# Designing a minibinder against a PqqD family protein

The target is a PqqD family protein from the Cyanobacteriota/Melainabacteria group. Its binding site consists mainly of β-strands and their connecting loops, with a helix alongside.

Target sequence: MNITKPKRSQEMESTSLPDGMVILVNKKTSWAHTLSPLGALVWEFCDGENSVEEIVSNLKAIPEVGSRPTLEQEVSGLVKEFEDEGFFSEAGD

Starting minibinder, 94 residues: MRGLRLVIKEPLKRIDLREVKRRVRRALEKAKEDPELKEEVEYIEKYKVKVDPDKRTVTLKIKLADPDIDLDTLKKLVEIILKELRELEREASQ

In silico complex, binder last:
Amino acid sequence: MNITKPKRSQEMESTSLPDGMVILVNKKTSWAHTLSPLGALVWEFCDGENSVEEIVSNLKAIPEVGSRPTLEQEVSGLVKEFEDEGFFSEAGD
Amino acid sequence: MRGLRLVIKEPLKRIDLREVKRRVRRALEKAKEDPELKEEVEYIEKYKVKVDPDKRTVTLKIKLADPDIDLDTLKKLVEIILKELRELEREASQ
């Protein structure tokens, strides 16, 4: 993980789907991606002010989410996927 | 401008992964004939279905014919596709 406090790129727009899913749209690259309900929650915390550890801590407070035994691994994996897809702003951008 | 490319990833826990491509294609062709769905489904120019057998997920990569599709229409199209994928999964459990 090269980004300590991931921050959503300003080029990413989002719109909600049923059941807590989200569509991310990048108009510059002309790509759109669906996010799972957990992915949508993680994305919301990628505001440049939360580390992965802090995101996990915030999600543990949500009853249906916080009880997942694999939460930390799932969150880390989602953040890495977002980074690999280029969804985040780079520091010093 | 290249058209909008839409990626939908969904877990498929029960369905036979060898049947996914055929079943998805059939579902989308049927949707083209449904008067309530065909307007949205006609935005699909082409698509590919990829299956990850280790993760048991399907990924649809969809090229849309109109790069200027509005977000409400895009949302409706995604909802149609997700509903079809979940119906295939539900049928596999019967």

All structures and binding effects here are computed predictions, not experimental findings.

The binder's first strand pairs, backbone to backbone, with target Ser30, Ala32 and Thr34, and binder Lys9 forms a salt bridge with target Glu81. The binder's third helix lies across target Leu17, Pro18, Met21 and Ile23, while binder Arg86 pairs with target Asp19.

Each variant is compared with the parent sequence, the best design so far. Edits always refer to the binder, and target residues are labelled as such.

## 1. p.Glu10Leu + p.Leu71Asn + p.Leu74Phe

When it comes to p.Glu10Leu + p.Leu71Asn + p.Leu74Phe, predicted binding gets much worse. In the parent, Glu10 on the first strand grazes target Met21, while Leu71 and Leu74 on the third helix both brush target Val25. The variant cannot be placed on the target with confidence. Polar asparagine and bulky phenylalanine may suit this nonpolar patch poorly, but the edits cannot be judged separately.

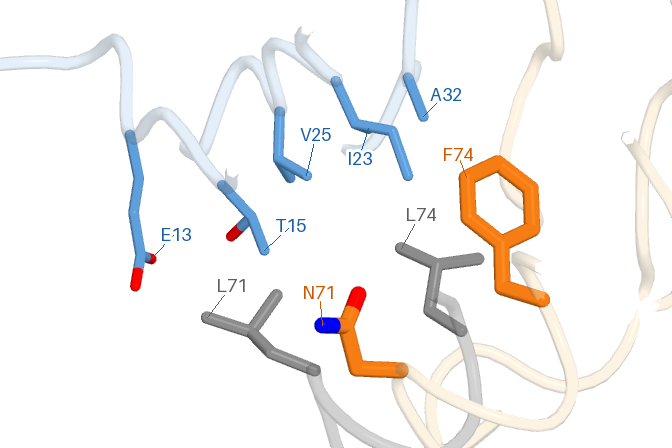
Edits p.Leu74Phe + p.Leu71Asn near target Glu13, Thr15, Ile23, Val25 and Ala32, with old side chains gray, new ones orange and target residues blue. The close-ups each come from a single predicted structure, whose polar contacts are dashed; the text follows the consensus of the predictions, so the two can differ.

## 2. p.Ile8Met

Let's talk about p.Ile8Met. It hurts predicted binding. Ile8, on the pairing strand, rests against target Thr34, whereas methionine holds no lasting contact and the binder docks differently. Isoleucine branches at its β-carbon and favors strands, so the more flexible methionine may support this segment less well.

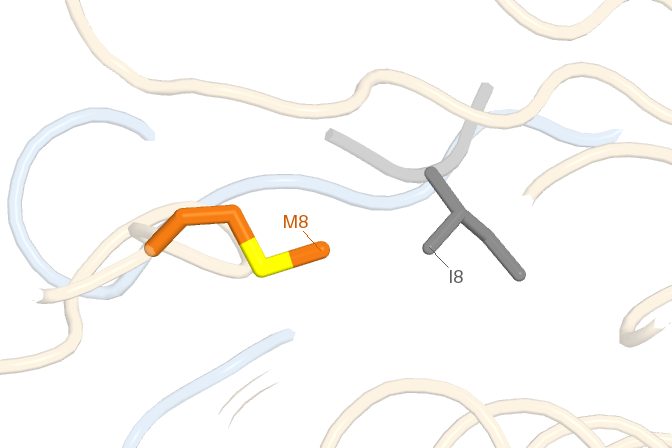
Edit p.Ile8Met, with the old binder laid onto the new pose and no target residue near enough to draw.

## 3. p.Arg2Asn + p.Lys9Asn + p.Leu71Pro

Carrying p.Arg2Asn + p.Lys9Asn + p.Leu71Pro, the binder is impaired in predicted binding. Position 2, in a loop, loses its faint touch on target Ser30. Asn9 keeps neither the salt bridge to target Glu81 nor the backbone hydrogen bond to target Thr34, and Pro71 only skims target Thr15. The pose shifts, and Lys75 and Val78 lose contacts with target Ser16 and Leu17, respectively. Either the lost charge pair or a proline-disturbed helix could contribute.

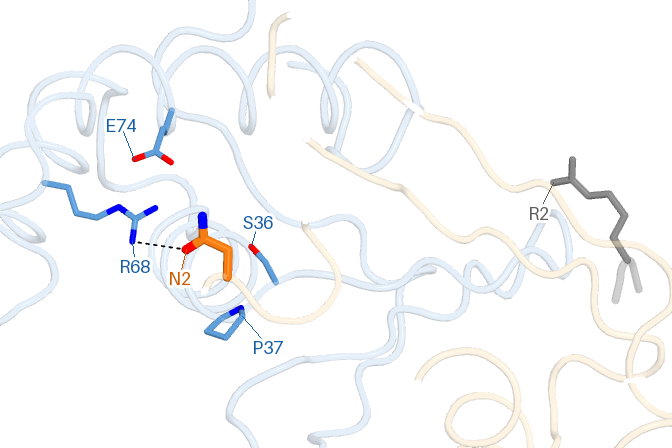
Edit p.Arg2Asn, with the old binder laid onto the new pose, near target Ser36, Pro37, Arg68 and Glu74.

## 4. p.Val7Pro

If p.Val7Pro goes ahead, the parent sequence is expected to be roughly matched as a binder. Val7 lies against target Trp31 and His33 and hydrogen-bonds to the backbone of target Ala32 and Thr34. Proline, which lacks an amide hydrogen, keeps none of this. The binder shifts, and Lys46, Lys50 and Leu60 engage target Trp31, Glu81 and Thr34, respectively. These substitute contacts may explain the tie. The edit is not kept.

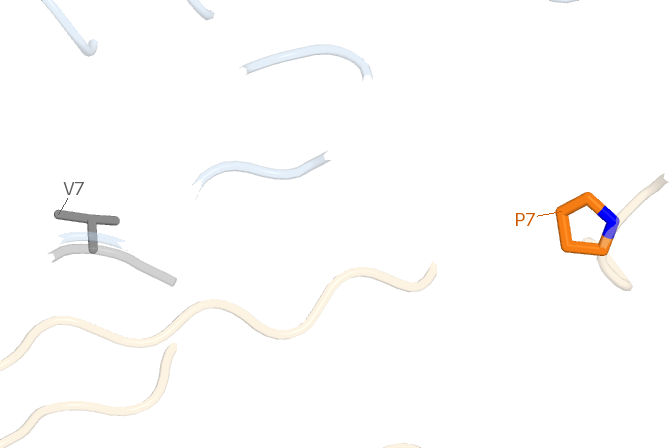
Edit p.Val7Pro, with the old binder laid onto the new pose and no target residue within drawing range.

## 5. p.Leu71Phe

Here is the call for p.Leu71Phe: predicted binding is down. Leu71 only brushes target Glu13 and Val25, while phenylalanine settles against both and against target Thr15. The contacts do not explain the decline, and they show that touching more of the target need not help.

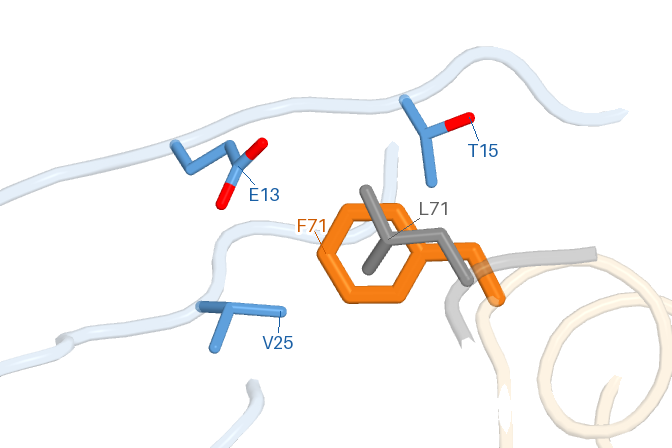
Edit p.Leu71Phe beside target Glu13, Thr15 and Val25.

## 6. p.Arg5His

With p.Arg5His, the binder likely ranks above the parent sequence in predicted binding. Like arginine, His5 leans on target Trp31 and pairs with the backbone of target Ser30 and Ala32. Elsewhere, Ile69 gains a backbone hydrogen bond to target Lys27, and Leu71 now sits against target Val25. A compact ring beside the tryptophan may let the binder seat better. This variant becomes the parent sequence.

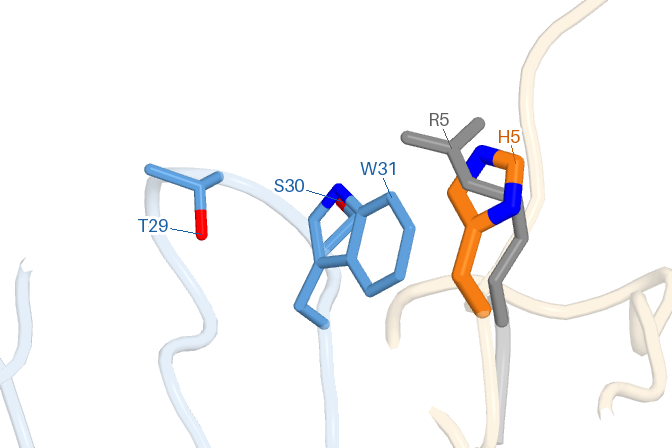
Edit p.Arg5His beside target Thr29, Ser30 and Trp31.

## 7. p.Lys75Arg

Now, when it comes to p.Lys75Arg, predicted binding stays about where it was. Lys75, on the third helix, hydrogen-bonds to the backbone of target Ser16, whereas arginine rests on target Thr15. Ile69 also loses its bond to target Lys27. Either long, positive side chain seems acceptable, and the parent is retained.

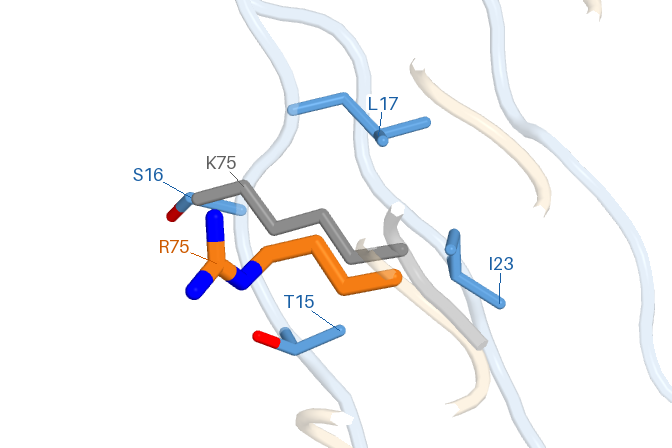
Edit p.Lys75Arg beside target Thr15, Ser16, Leu17 and Ile23.

## 8. p.Glu79Gln

Let's talk about p.Glu79Gln. It leaves predicted binding essentially unchanged. This helix position moves its contact from target Pro18 to target Leu17, which Val78 gives up. Glutamine is similar in size to glutamate but neutral, so the charge appears dispensable. The parent stands.

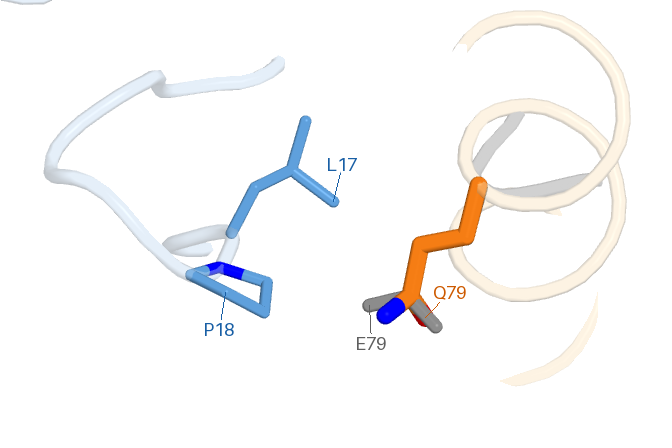
Edit p.Glu79Gln beside target Leu17 and Pro18.

## 9. p.Leu4Phe + p.Lys9Pro + p.Glu10Gln

Carrying p.Leu4Phe + p.Lys9Pro + p.Glu10Gln, the binder is severely impaired in predicted binding. It adopts another pose, and all three strand positions disengage: position 4 from target Ser30 and Trp31, position 9 from target Thr34 and Glu81, and position 10 from target Met21. Proline removes both a charge and a backbone donor, making it a plausible cause, though its effect is not isolated.

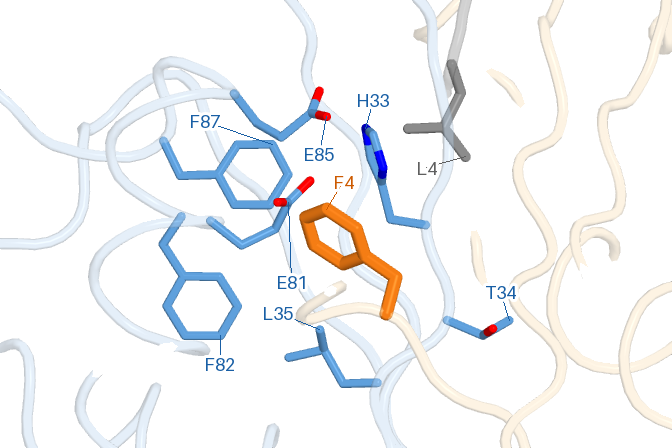
Edit p.Leu4Phe, with the old binder laid onto the new pose, near target His33, Thr34, Leu35, Glu81 and Phe82.

## 10. p.Leu82Ala

If p.Leu82Ala goes ahead, the parent sequence is predicted to be by far the better binder. Leu82 reaches from the third helix to target Met21, and alanine's short side chain loses that contact. The bond from Ile69 to target Lys27 also goes, while Lys75 picks up target Thr15. Since alanine suits helices well, lost hydrophobic packing is the likelier explanation.

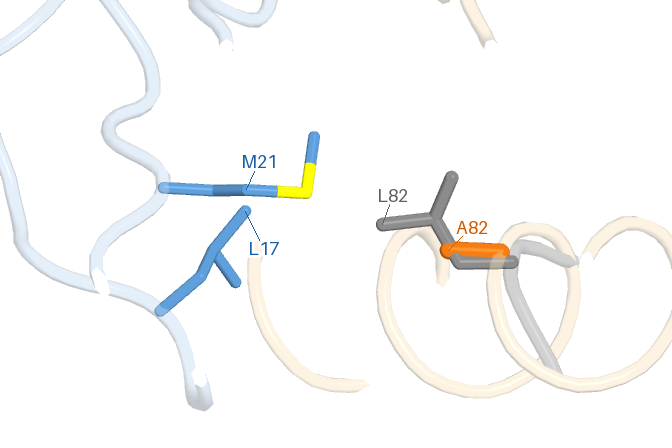
Edit p.Leu82Ala beside target Leu17 and Met21.

## 11. p.Lys9Arg + p.Glu10Asp + p.Lys75Ala

Here is the call for p.Lys9Arg + p.Glu10Asp + p.Lys75Ala: computed binding is down. Arg9 retains the charge but not the bonds to target Glu81 and Thr34, and Asp10 has no stable partner. Ala75 cannot supply lysine's hydrogen bond to target Ser16, and Leu6 leaves target Ala32. Both strand and helix lose contacts, so no single edit can be blamed.

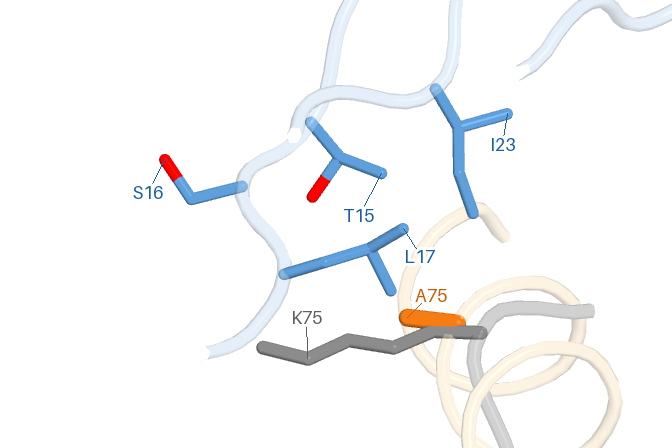
Edit p.Lys75Ala beside target Thr15, Ser16, Leu17 and Ile23.

## 12. p.Arg2Met + p.Leu4Tyr + p.Leu82Arg

With p.Arg2Met + p.Leu4Tyr + p.Leu82Arg, the binder likely ranks below the parent sequence in predicted binding. Met2 grazes target Ser30 as arginine does, and Tyr4 adds target Val25 to leucine's contacts. Arg82 still meets target Met21, but brings a charge to a nonpolar contact. That mismatch would fit the alanine result, although the other edits may contribute.

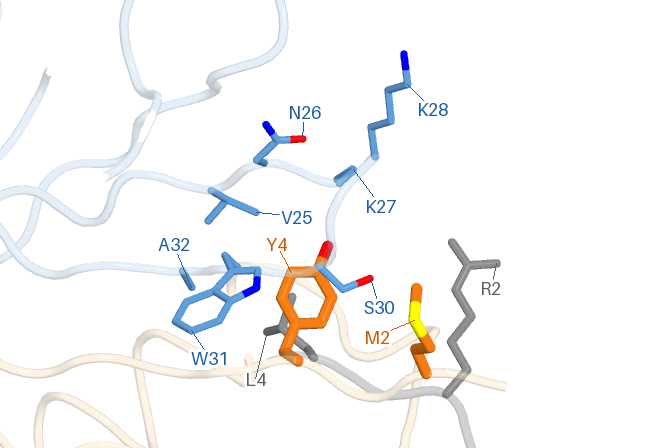
Edits p.Leu4Tyr + p.Arg2Met near target Val25, Lys28, Ser30, Trp31 and Ala32.

## 13. p.Leu6Tyr + p.Ile8Met + p.Leu71Ala

When it comes to p.Leu6Tyr + p.Ile8Met + p.Leu71Ala, modelled binding gets worse. The binder docks differently, with the larger Tyr6 on target Met21 instead of Ala32. Met8 again loses target Thr34, and the small Ala71 gives up target Val25. Because p.Ile8Met alone changes the pose and lowers predicted binding in the earlier parent, it may be responsible here too.

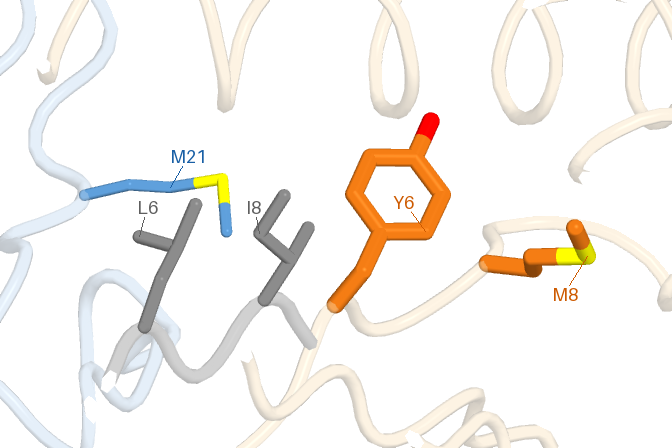
Edits p.Leu6Tyr + p.Ile8Met, with the old binder laid onto the new pose, near target Met21.

## 14. p.Arg2His + p.Asp68Ile + p.Val78Ile

Let's talk about p.Arg2His + p.Asp68Ile + p.Val78Ile. The combination badly hurts predicted binding. Loop positions 2 and 68 lose their light contacts with target Ser30 and Lys27, respectively. Ile78 keeps target Leu17 and Ile23 and adds target Thr34, yet Ile69 and Leu71 both let go. Extra bulk at 78 might displace the helix, or removing the acidic Asp68 near a target lysine might unsettle the loop.

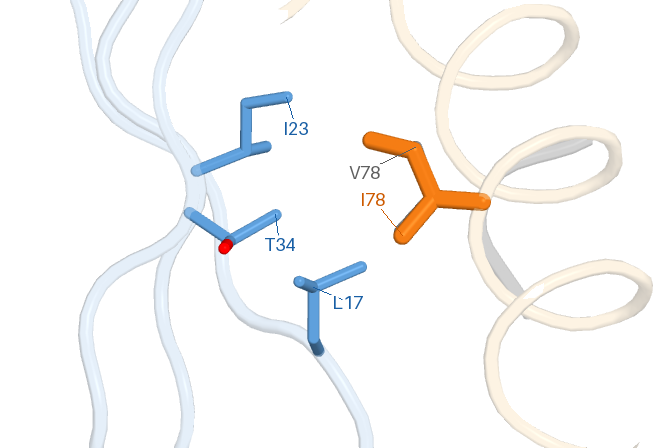
Edit p.Val78Ile beside target Leu17, Ile23 and Thr34.

## 15. p.Arg2Lys

Carrying p.Arg2Lys, the binder is about unchanged in predicted binding. Arg2 only skims target Ser30 in this parent, and lysine keeps the charge without a persistent contact. There seems little to lose, and the edit is not adopted.

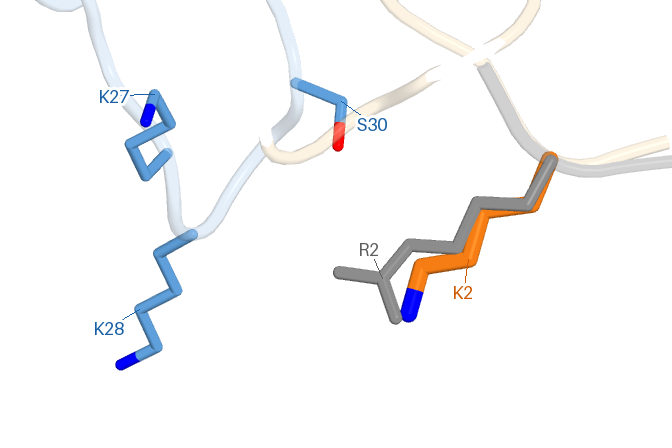
Edit p.Arg2Lys near target Lys27, Lys28 and Ser30.

## 16. p.His5Glu + p.Val78Phe + p.Arg86Asn

If p.His5Glu + p.Val78Phe + p.Arg86Asn goes ahead, the parent sequence is expected to bind far better than the variant. In a new pose, Glu5 abandons the strand pairing and target Trp31, and neutral Asn86 loses the salt bridge to target Asp19. Phe78 spreads beyond target Leu17 and Ile23 onto Ala32 and Thr34. It may crowd the pairing strand, but again the enlargement at 78 is not tested alone.

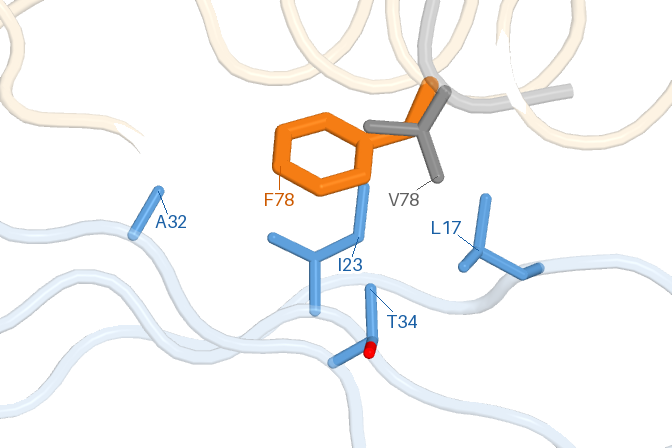
Edit p.Val78Phe beside target Leu17, Ile23, Ala32 and Thr34.

## 17. p.Leu4Phe + p.Asp66Lys + p.Glu79Gln

Here is the call for p.Leu4Phe + p.Asp66Lys + p.Glu79Gln: predicted binding is up. Phe4 keeps target Ser30 and trades target Trp31 for Val25 and Ala32, nonpolar partners suited to its ring. Loop position 66 has no regular target contact before or after, and Gln79 again takes target Leu17 from Val78. Arg2 now hydrogen-bonds to the backbone of target Lys28, and Pro67 makes a backbone hydrogen bond to target Ser30, while Ile69 releases target Lys27.

Since p.Glu79Gln alone is neutral, the gain probably involves one or both of the other edits. All three are carried into the new parent sequence.

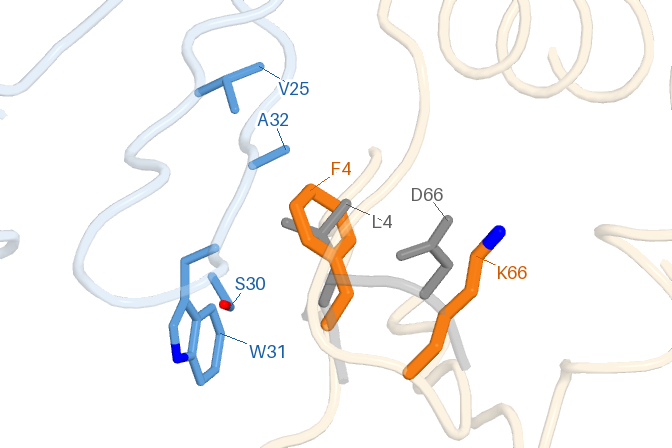
Edits p.Leu4Phe + p.Asp66Lys, with target Val25, Ser30, Trp31 and Ala32.

## 18. p.Asp70Ser + p.Ile81Val + p.Arg86Lys

With p.Asp70Ser + p.Ile81Val + p.Arg86Lys, the binder likely ranks alongside the parent sequence in predicted binding. Neither loop position 70 nor helix position 81 engages the target in either design. Lys86 remains positive but only brushes target Asp19 and Met21, suggesting that arginine's salt bridge is not essential. The parent is retained.

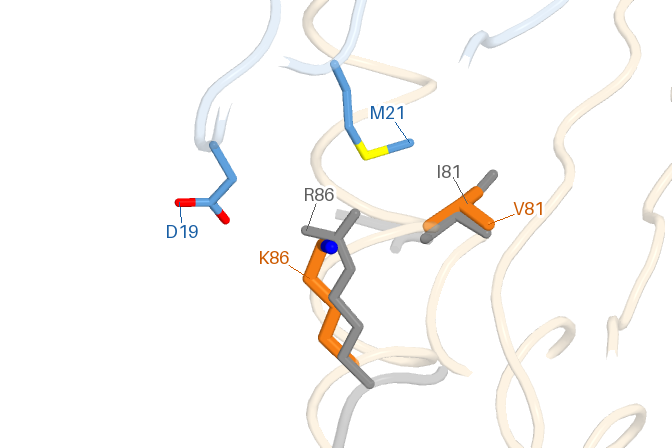
Edits p.Arg86Lys + p.Ile81Val near target Asp19 and Met21.

## 19. p.Arg2Lys + p.Phe4Gln + p.Lys75Gln

Now, when it comes to p.Arg2Lys + p.Phe4Gln + p.Lys75Gln, predicted binding gets much worse. Lys2 loses arginine's hold on target Lys28, Thr29 and Ser30. Polar Gln4 keeps only target Ser30, and Pro67 loses its hydrogen bond. Gln75 preserves contacts with target Ser16 and Leu17 but not Thr15. The damage probably centers on positions 2 and 4. Although p.Arg2Lys is neutral in the earlier parent, Arg2 has more to lose in this one.

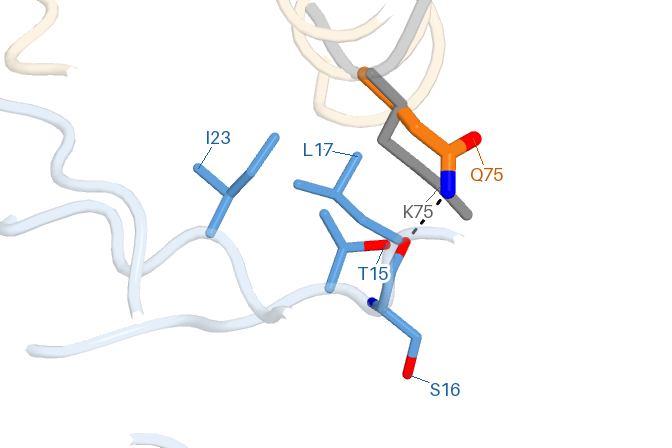
Edit p.Lys75Gln beside target Thr15, Ser16, Leu17 and Ile23.

## What this target wants from a binder

The best design is variant 17, which carries p.Leu4Phe + p.Arg5His + p.Asp66Lys + p.Glu79Gln. It is predicted to bind better than the starting design, with a confidently modelled interface.

Final sequence: MRGFHLVIKEPLKRIDLREVKRRVRRALEKAKEDPELKEEVEYIEKYKVKVDPDKRTVTLKIKLAKPDIDLDTLKKLVQIILKELRELEREASQ

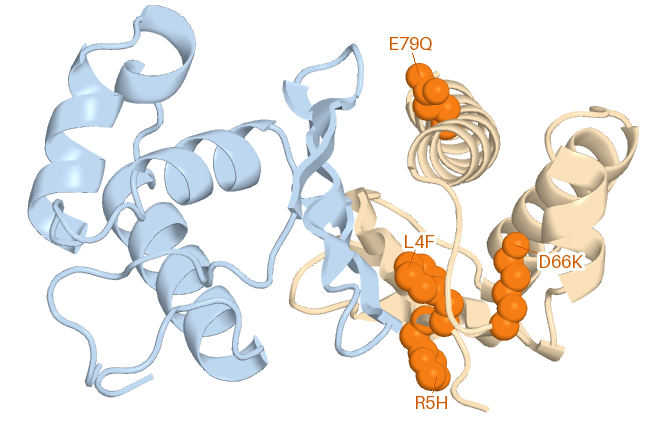
The whole final complex, with the target pale blue, the binder pale orange and side chains that differ from the start as orange spheres.

The predictions favor a binder strand paired with target Ser30 through Thr34. Single edits support histidine at 5, against target Trp31, and β-branched isoleucine at 8, against target Thr34. Combined edits point, less firmly, to phenylalanine at 4 over target Val25 and Ala32, arginine at 2 near target Lys28, and lysine at 9 facing target Glu81. Leu6 and Val7 complete the strand, though proline at 7 ties in a shifted pose.

On the helix, the predictions favor aliphatic side chains of moderate size. Leu82 on target Met21 has the strongest support, followed by Leu71 on target Val25, while Leu74 and Val78 cover target Ile23. The polar positions appear more tolerant, accepting lysine or arginine at 75 and 86, and glutamate or glutamine at 79.

The predictions argue against alanine at 82, methionine at 8 and phenylalanine at 71. With less certainty, they also disfavor a charge at 82, extra bulk at 78, glutamine at 4 and replacing Lys9. Additional contacts alone do not ensure better predicted binding.